The target is a type II toxin-antitoxin system RelE/ParE family toxin from a Planctomycetaceae bacterium.

Target sequence: MNVEFHHEATAEVRAAVAFYEAEQVGVGRDLWDEIQATLQRTELNPDGPERVRPKLHRASVRRFPYSVIYGIRGDALWVVAVAHHSRREGYWQSRV

Starting nanobody, numbered sequentially along the chain: EVQLVESGGGLVQAGGSLRLSCVASGIDIDDRDLAWYRQPPGNERDWVATITDVNTYYADSVKGRFTVSRDNAKNTLYLQMNSLEPEDTATYYCWDDEENIWGQGTLVTVSS

Structure prediction before any mutation:
Amino acid sequence: MNVEFHHEATAEVRAAVAFYEAEQVGVGRDLWDEIQATLQRTELNPDGPERVRPKLHRASVRRFPYSVIYGIRGDALWVVAVAHHSRREGYWQSRV
Amino acid sequence: EVQLVESGGGLVQAGGSLRLSCVASGIDIDDRDLAWYRQPPGNERDWVATITDVNTYYADSVKGRFTVSRDNAKNTLYLQMNSLEPEDTATYYCWDDEENIWGQGTLVTVSS
């Protein structure tokens, strides 16, 4: 299935990757790799991760304090947010 | 079946220290991302710290004062809190990221 990002989720990924890369070379790439691994696991089992809204789920990003908030639109996995643990639950609600 | 049980909270003077424990059952905490959150009276839960198999992460407000760690043999997560301030007063919760399971919480009160 295709993976599509809300534009604010894309911005969150870019900001997070840049932040960790600035802390130590290579760590931003590690974050990117873990996000991709999360998406791959989610594509294989899209209903497995916890439901946070009727049509949205939360999948954990390993090794980093982030979660992927996503839903299914058609046959696409639609990423609504890549949320840092410090963000308030549901801050992404306006994106749906 | 997964349970997290916090302990070690209490009343402490500003500048003091406490160590919180979170004993897990129904999961093995090895390689698991675990976190501490806190809920000040009348407020929403705030993230405090996350521990993964390779790194620890801290909220800016606790960085340098709090240390998260784990003892895999005891299946226990710890939060060492030093240089406590009245603003640290809250109910502290441990959280399992993968299952989205919360403990019951342990109250920390920091007096001035």

All structures and binding effects described here are predicted by computation, not measured in a laboratory.

## Candidate 1: position 55

The first substitution is N to S at position 55, a CDR2 residue with no steady target contact. It is predicted to be beneficial. S55 makes no steady contact either, so the contacts do not explain the gain. This candidate becomes the parent sequence.

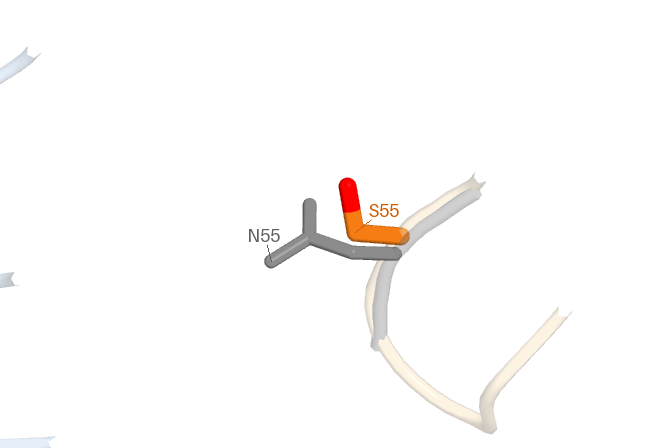
N to S at position 55, with the old side chain gray and the new one orange; target residues, blue in other close-ups, are too distant to appear. Dashes in these pictures mark polar contacts in a single prediction; the text counts only contacts that most of the models share.

## Candidate 2: positions 57, 95 and 97

Three substitutions come together: Y to P at position 57, W to F at position 95 and D to A at position 97. In CDR2, Y57 lies against the target's Y20, F64 and P65 and hydrogen-bonds to its R63 backbone. In CDR3, W95 rests on the target's R58 and H85, while D97 holds R58 through a salt bridge and a backbone hydrogen bond.

The combination is predicted to be strongly deleterious and is dropped. No reliable binding mode emerges, perhaps because both loops lose support at once.

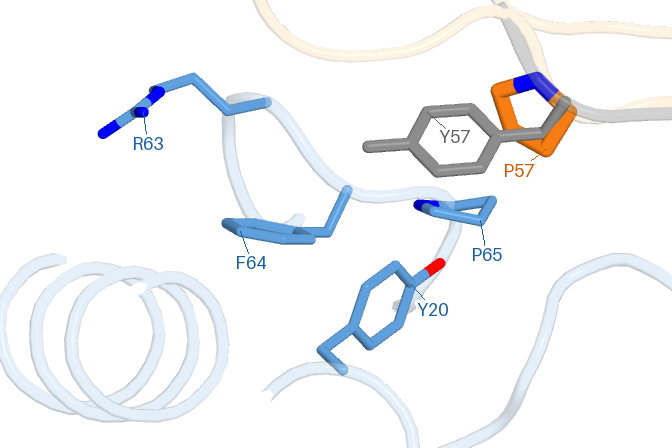
Y to P at position 57, with target Y20, R63, F64 and P65.

## Candidate 3: positions 52, 57 and 100

This candidate has T to V at position 52, Y to F at position 57 and N to G at position 100. T52, in CDR2, touches target R63, and Y57 covers the patch around target Y20. N100, in CDR3, packs against and hydrogen-bonds to target E50.

The predicted effect is strongly deleterious, and the parent sequence stays. The complex cannot be modelled with confidence. Each substitution removes a polar group, but their effects cannot be separated.

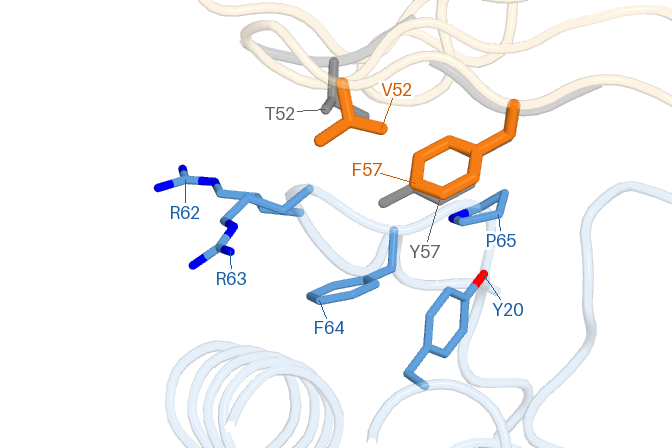
Y to F at position 57 and T to V at position 52, laid onto the parent's pose, with target Y20 and R62 to P65.

## Candidate 4: position 33

In CDR1, D33 hydrogen-bonds to the backbone of target R63. Substituting D to N at position 33 is predicted to be strongly beneficial, giving a new parent sequence.

N33 bonds to the backbone of target V61 instead, and the binder's Y57 now packs against target R63. An amide can donate hydrogen bonds as well as accept them, which probably suits this stretch of backbone better than a carboxylate that only accepts.

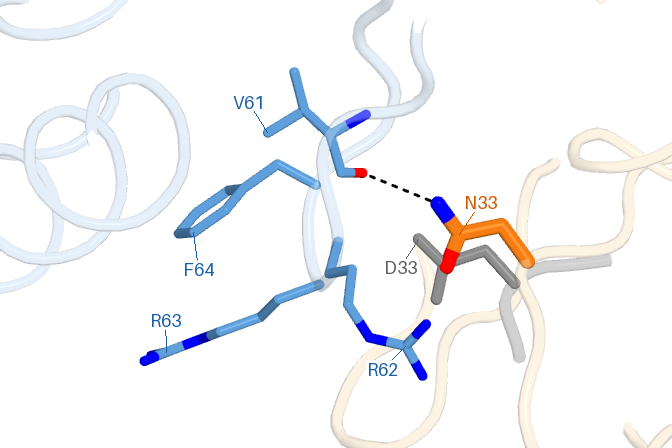
D to N at position 33, with target V61, R62, R63 and F64.

## Candidate 5: positions 53, 97 and 100

Here the substitutions are D to P at position 53, D to G at position 97 and N to W at position 100. D53, in CDR2, has no steady contact. D97 now hydrogen-bonds to target S60 and H85 as well as holding R58, and N100 meets target E50.

Together they are predicted to be strongly deleterious and are not kept. No dependable pose is found. Losing the D97 network is a plausible cause, though proline or the bulky tryptophan could contribute.

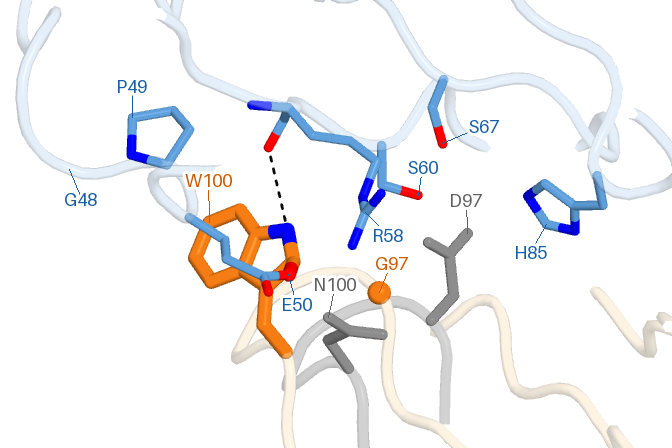
N to W at position 100 and D to G at position 97, with target residues including E50, R58, S60 and H85.

## Candidate 6: positions 57, 95 and 98

Next come Y to S at position 57, W to L at position 95 and E to S at position 98. Y57 covers target Y20 and R63 to P65, W95 leans on target H85, and E98, in CDR3, only grazes target R58 and S60.

This set is predicted to be strongly deleterious, so it is discarded. S57 merely brushes target Y20 and P65, L95 has no steady contact, and S98 grazes S60. The binder's D97 gains packing on H85, but that apparently cannot offset shrinking both aromatic side chains.

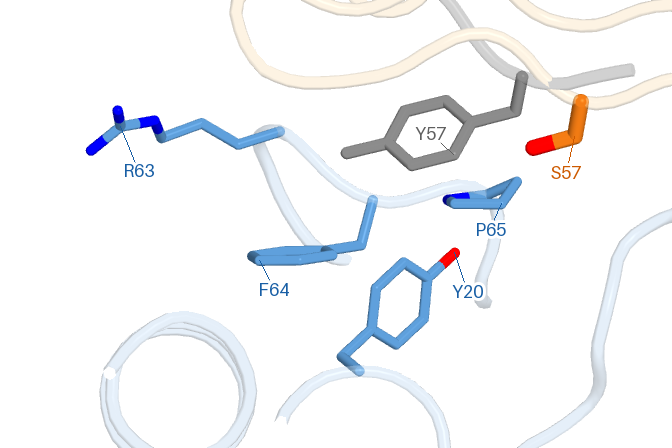
Y to S at position 57, with target Y20, R63, F64 and P65.

## Candidate 7: position 52

T52 now hydrogen-bonds to the backbone of target R63 as well as packing against it. On its own, T to W at position 52 is predicted to be strongly deleterious and is set aside. The nanobody has no convincing placement, probably because the indole is too large and cannot reproduce the hydroxyl's bond.

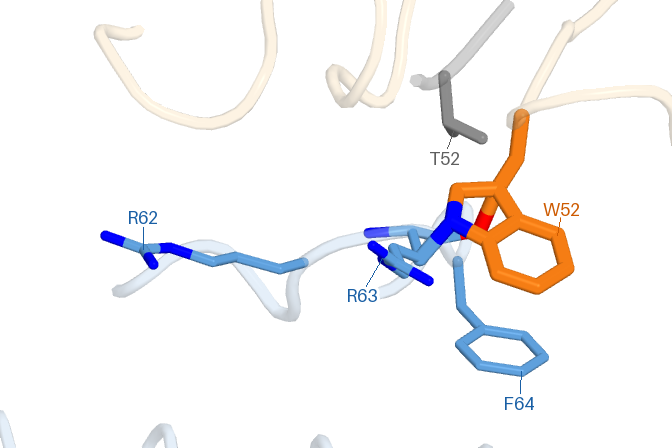
T to W at position 52, with target R62, R63 and F64.

## Candidate 8: position 57

The substitution Y to E at position 57 replaces the ring that covers target Y20 and R63 to P65 and bonds to the R63 backbone. It is predicted to be neutral, leaving the parent sequence unchanged.

E57 still packs against target Y20 and P65 and hydrogen-bonds to Y20 and H84, while the binder's D97 gains packing on H85. These contacts seem to balance the lost ones, so an aromatic ring is not essential here.

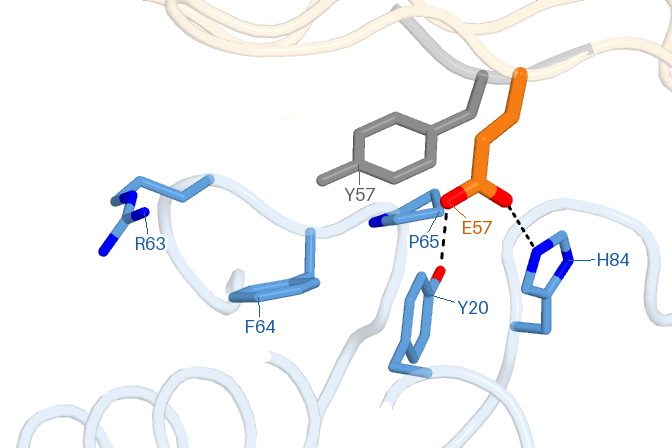
Y to E at position 57, with target Y20, R63, F64, P65 and H84.

## Candidate 9: position 54

V54, in CDR2, rests against target R63. For V to R at position 54 the prediction is neutral, and it is not adopted. R54 keeps the packing but puts positive charge beside R63, seemingly at little net cost. Elsewhere in the binder, T52 gains contact with target F64 and Y57 loses its packing on R63.

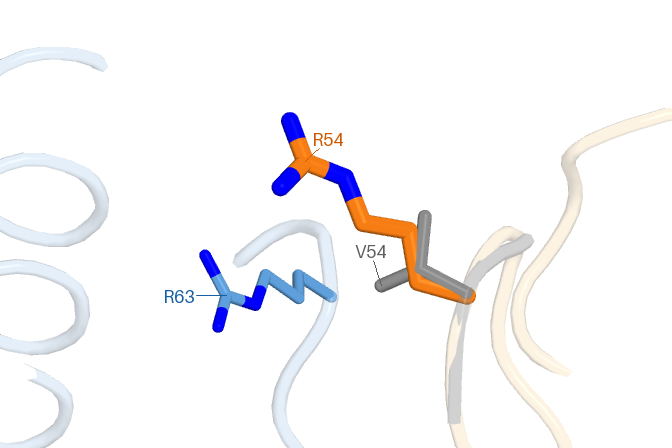
V to R at position 54, with target R63.

## Candidate 10: position 31

D to H at position 31 alters a CDR1 residue with no steady target contact. The result is predicted to be neutral, and the parent sequence stands. H31 also stays clear of the target, which likely explains the tolerance. The binder's T52 and Y57 shift as in candidate 9.

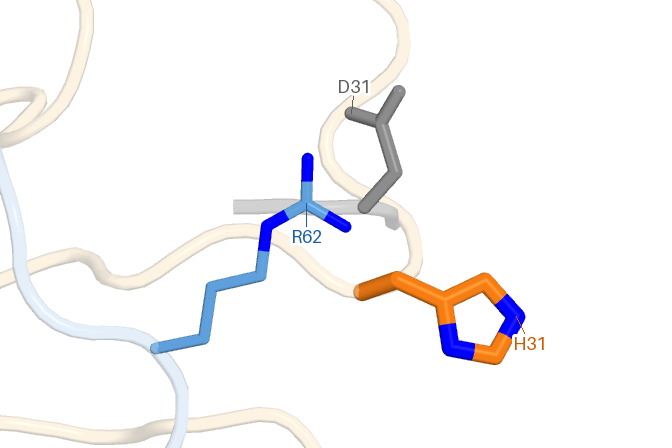
D to H at position 31, with target R62.

## Candidate 11: positions 52, 57 and 95

This candidate combines T to Q at position 52, Y to F at position 57 and W to G at position 95. T52 and Y57 both bond to the target's R63 backbone, and W95 packs against its H85.

The trio is predicted to be strongly deleterious and goes no further. No trustworthy complex results. Disturbed backbone bonds and the loss of the indole could each play a part.

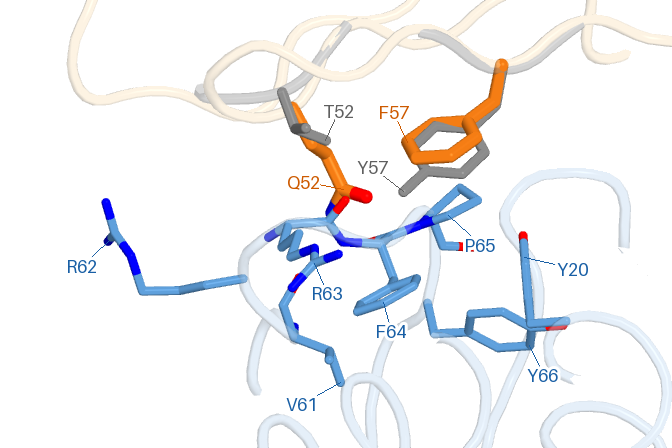
Y to F at position 57 and T to Q at position 52, laid onto the parent's pose, with target Y20 and V61 to Y66.

## Candidate 12: position 31

D31, which has no steady partner, is varied again with D to Q at position 31. The predicted effect is neutral, so D31 remains. Q31 finds no partner either, suggesting that charge matters little here, and the binder's T52 picks up target F64.

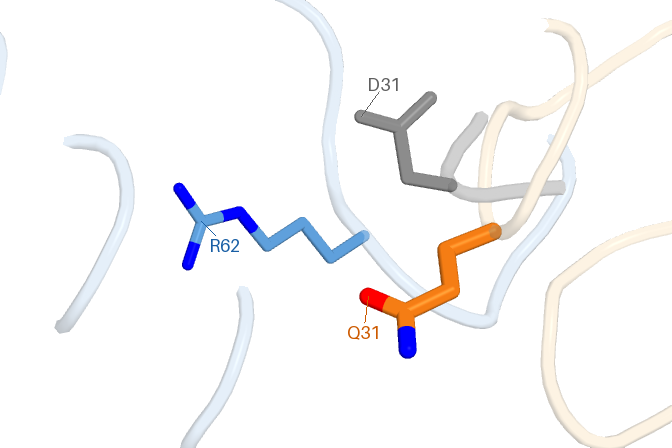
D to Q at position 31, with target R62.

## Candidate 13: position 53

D to E at position 53 lengthens an acidic side chain that does not steadily touch the target. It is predicted to be neutral and is not retained. Even with its longer reach, E53 forms no lasting contact. The binder's T52 and Y57 again shift as in candidate 9.

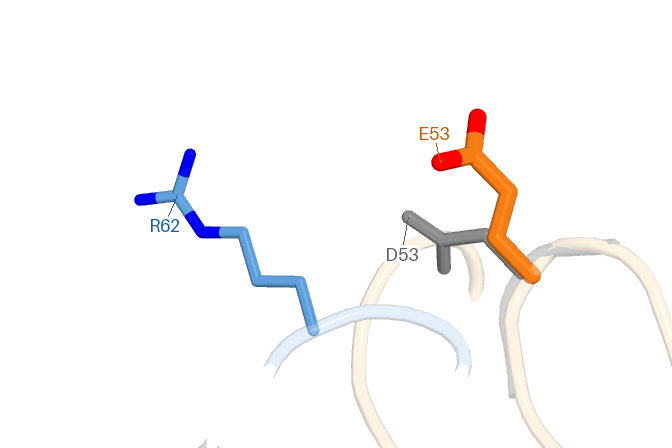
D to E at position 53, with target R62.

## Candidate 14: position 100

N100 hydrogen-bonds to and packs against target E50. The substitution N to Y at position 100 is predicted to be deleterious, and the parent sequence is kept.

Y100 spreads over the target's E50, V52 and R58, and the binder's D97 gains packing on S60, but the hydrogen bond to E50 disappears. That specific bond appears to be worth more than the added surface.

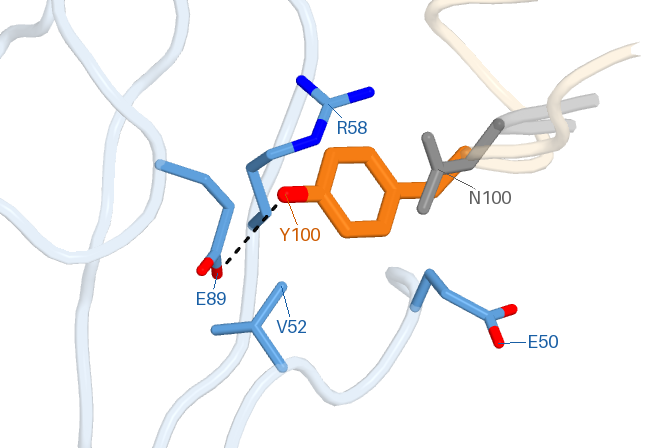
N to Y at position 100, with target E50, V52, R58 and E89.

## Candidate 15: position 52

T to D at position 52 replaces the threonine that packs against target R63 and bonds to its backbone. The prediction is strongly deleterious, so T52 stays. No credible pose remains, although an acid beside an arginine might look attractive. Since tryptophan also fares badly, the site probably needs threonine's particular shape and hydroxyl.

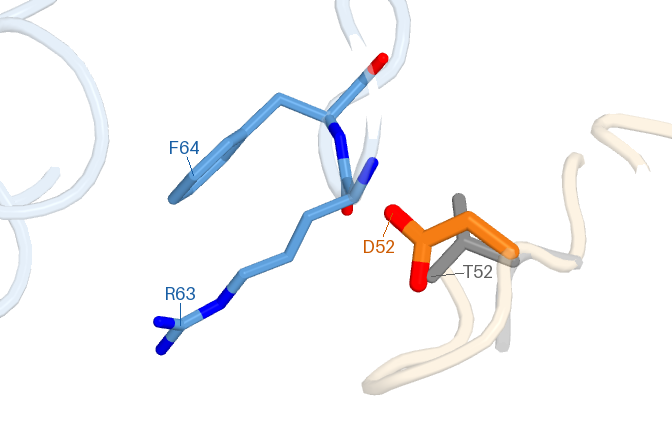
T to D at position 52, laid onto the parent's pose, with target R63 and F64.

## Candidate 16: position 54

V to A at position 54 trims the side chain resting on target R63. This is predicted to be neutral and is not carried forward. A54 still touches R63, and the binder's T52 gains target F64. With both alanine and arginine tolerated, size seems to matter little here.

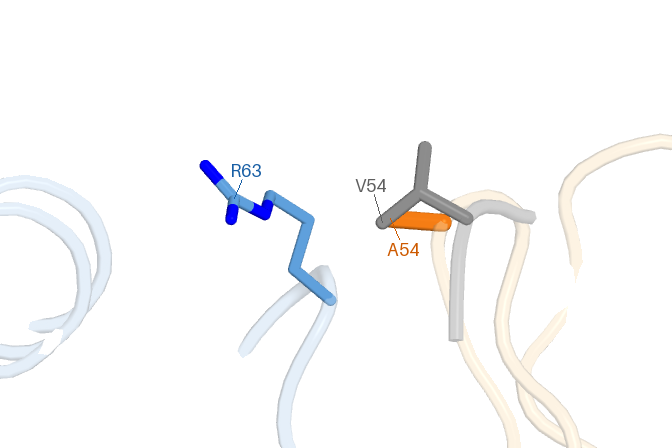
V to A at position 54, with target R63.

## Candidate 17: position 97

D to L at position 97 removes the carboxylate from the residue linking target R58, S60 and H85. It is predicted to be strongly deleterious and is rejected. The model yields no confident complex, probably because leucine, though similar in shape, offers neither a salt bridge nor side-chain hydrogen bonds. Losing D97 may likewise have been enough to undermine candidates 2 and 5.

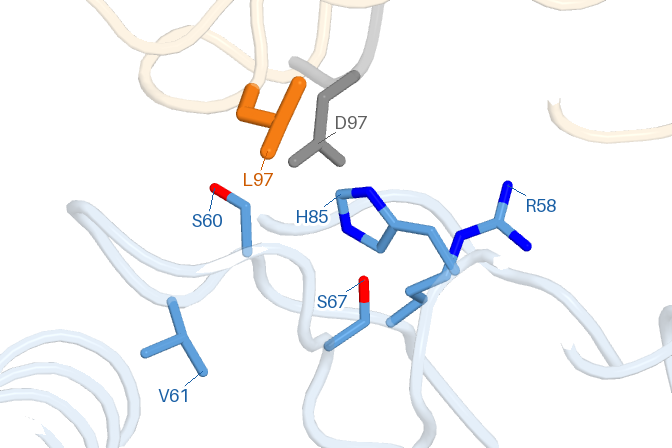
D to L at position 97, with target R58, S60, V61, S67 and H85.

## Candidate 18: positions 53, 54 and 57

Three CDR2 substitutions are combined: D to A at position 53, V to R at position 54 and Y to E at position 57. D53 has no steady contact, V54 touches target R63, and Y57 covers target Y20 and R63 to P65. The combination is predicted to be beneficial and becomes the parent sequence.

A53 brushes target R63, R54 now lies against target Y20, V27 and F64, and E57 packs against Y20 and P65 and hydrogen-bonds to Y20. The binder's T52 gains packing on F64, and its D97 gains packing on H85 but loses the bond to S60.

R54 and E57 are each predicted to be neutral alone. Removing the tyrosine may let the arginine reach a new surface, but A53 is never tested alone, so the credit belongs to the set.

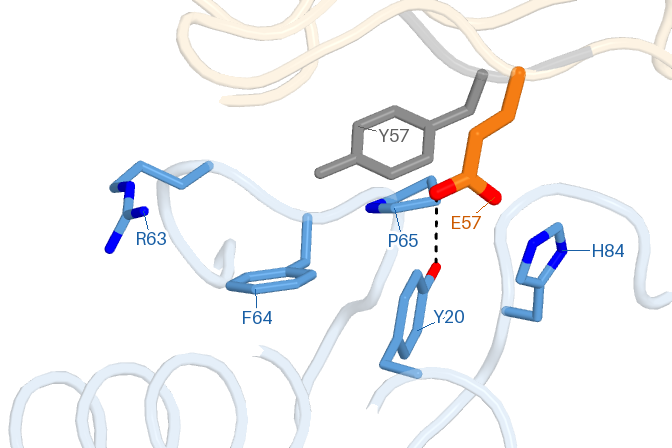
Y to E at position 57, with target Y20, R63, F64, P65 and H84.

## The resulting design

Candidate 18 is the best overall, with a confidently modelled interface and much better predicted binding than the start. It carries D to N at position 33, D to A at 53, V to R at 54, N to S at 55 and Y to E at 57.

Final sequence: EVQLVESGGGLVQAGGSLRLSCVASGIDIDDRNLAWYRQPPGNERDWVATITARSTEYADSVKGRFTVSRDNAKNTLYLQMNSLEPEDTATYYCWDDEENIWGQGTLVTVSS

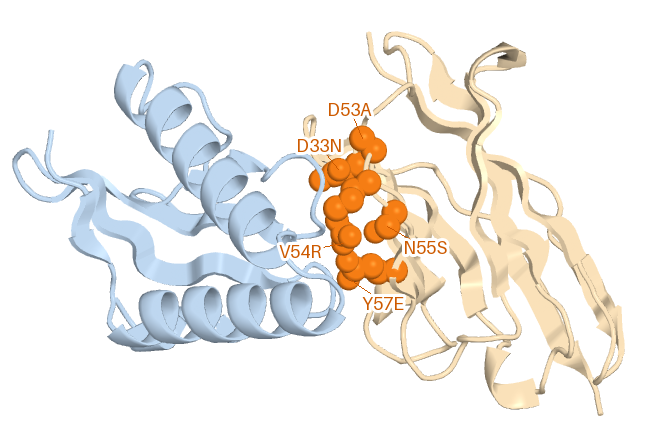
The final complex, with the target pale blue, the binder pale orange and the substituted side chains as orange spheres.

## What the target wants from a binder

The predictions favor precise polar partners for the target's V61 to F64 backbone: asparagine at binder position 33, which finally bonds to V61 and F64, and threonine at 52. They also favor aspartate at 97 for target R58 and H85, and asparagine at 100 for target E50. The target's Y20 patch accepts tyrosine or glutamate at binder position 57, and does best with glutamate alongside A53 and R54. Serine is favored at 55 for unclear reasons, while position 31 is tolerant.

The binder's W95 packs against target R58 and H85 and seems worth keeping, though it is only ever changed in combination. The framework contacts are never varied: binder Y37, W47 and, from CDR2, T50 engage the target's H84 to S86 stretch, while binder E44 and D46 form salt bridges with target R88.

The predictions argue against a bulky or acidic residue at 52, removing the acid at 97, and trading the hydrogen bond at 100 for a larger ring.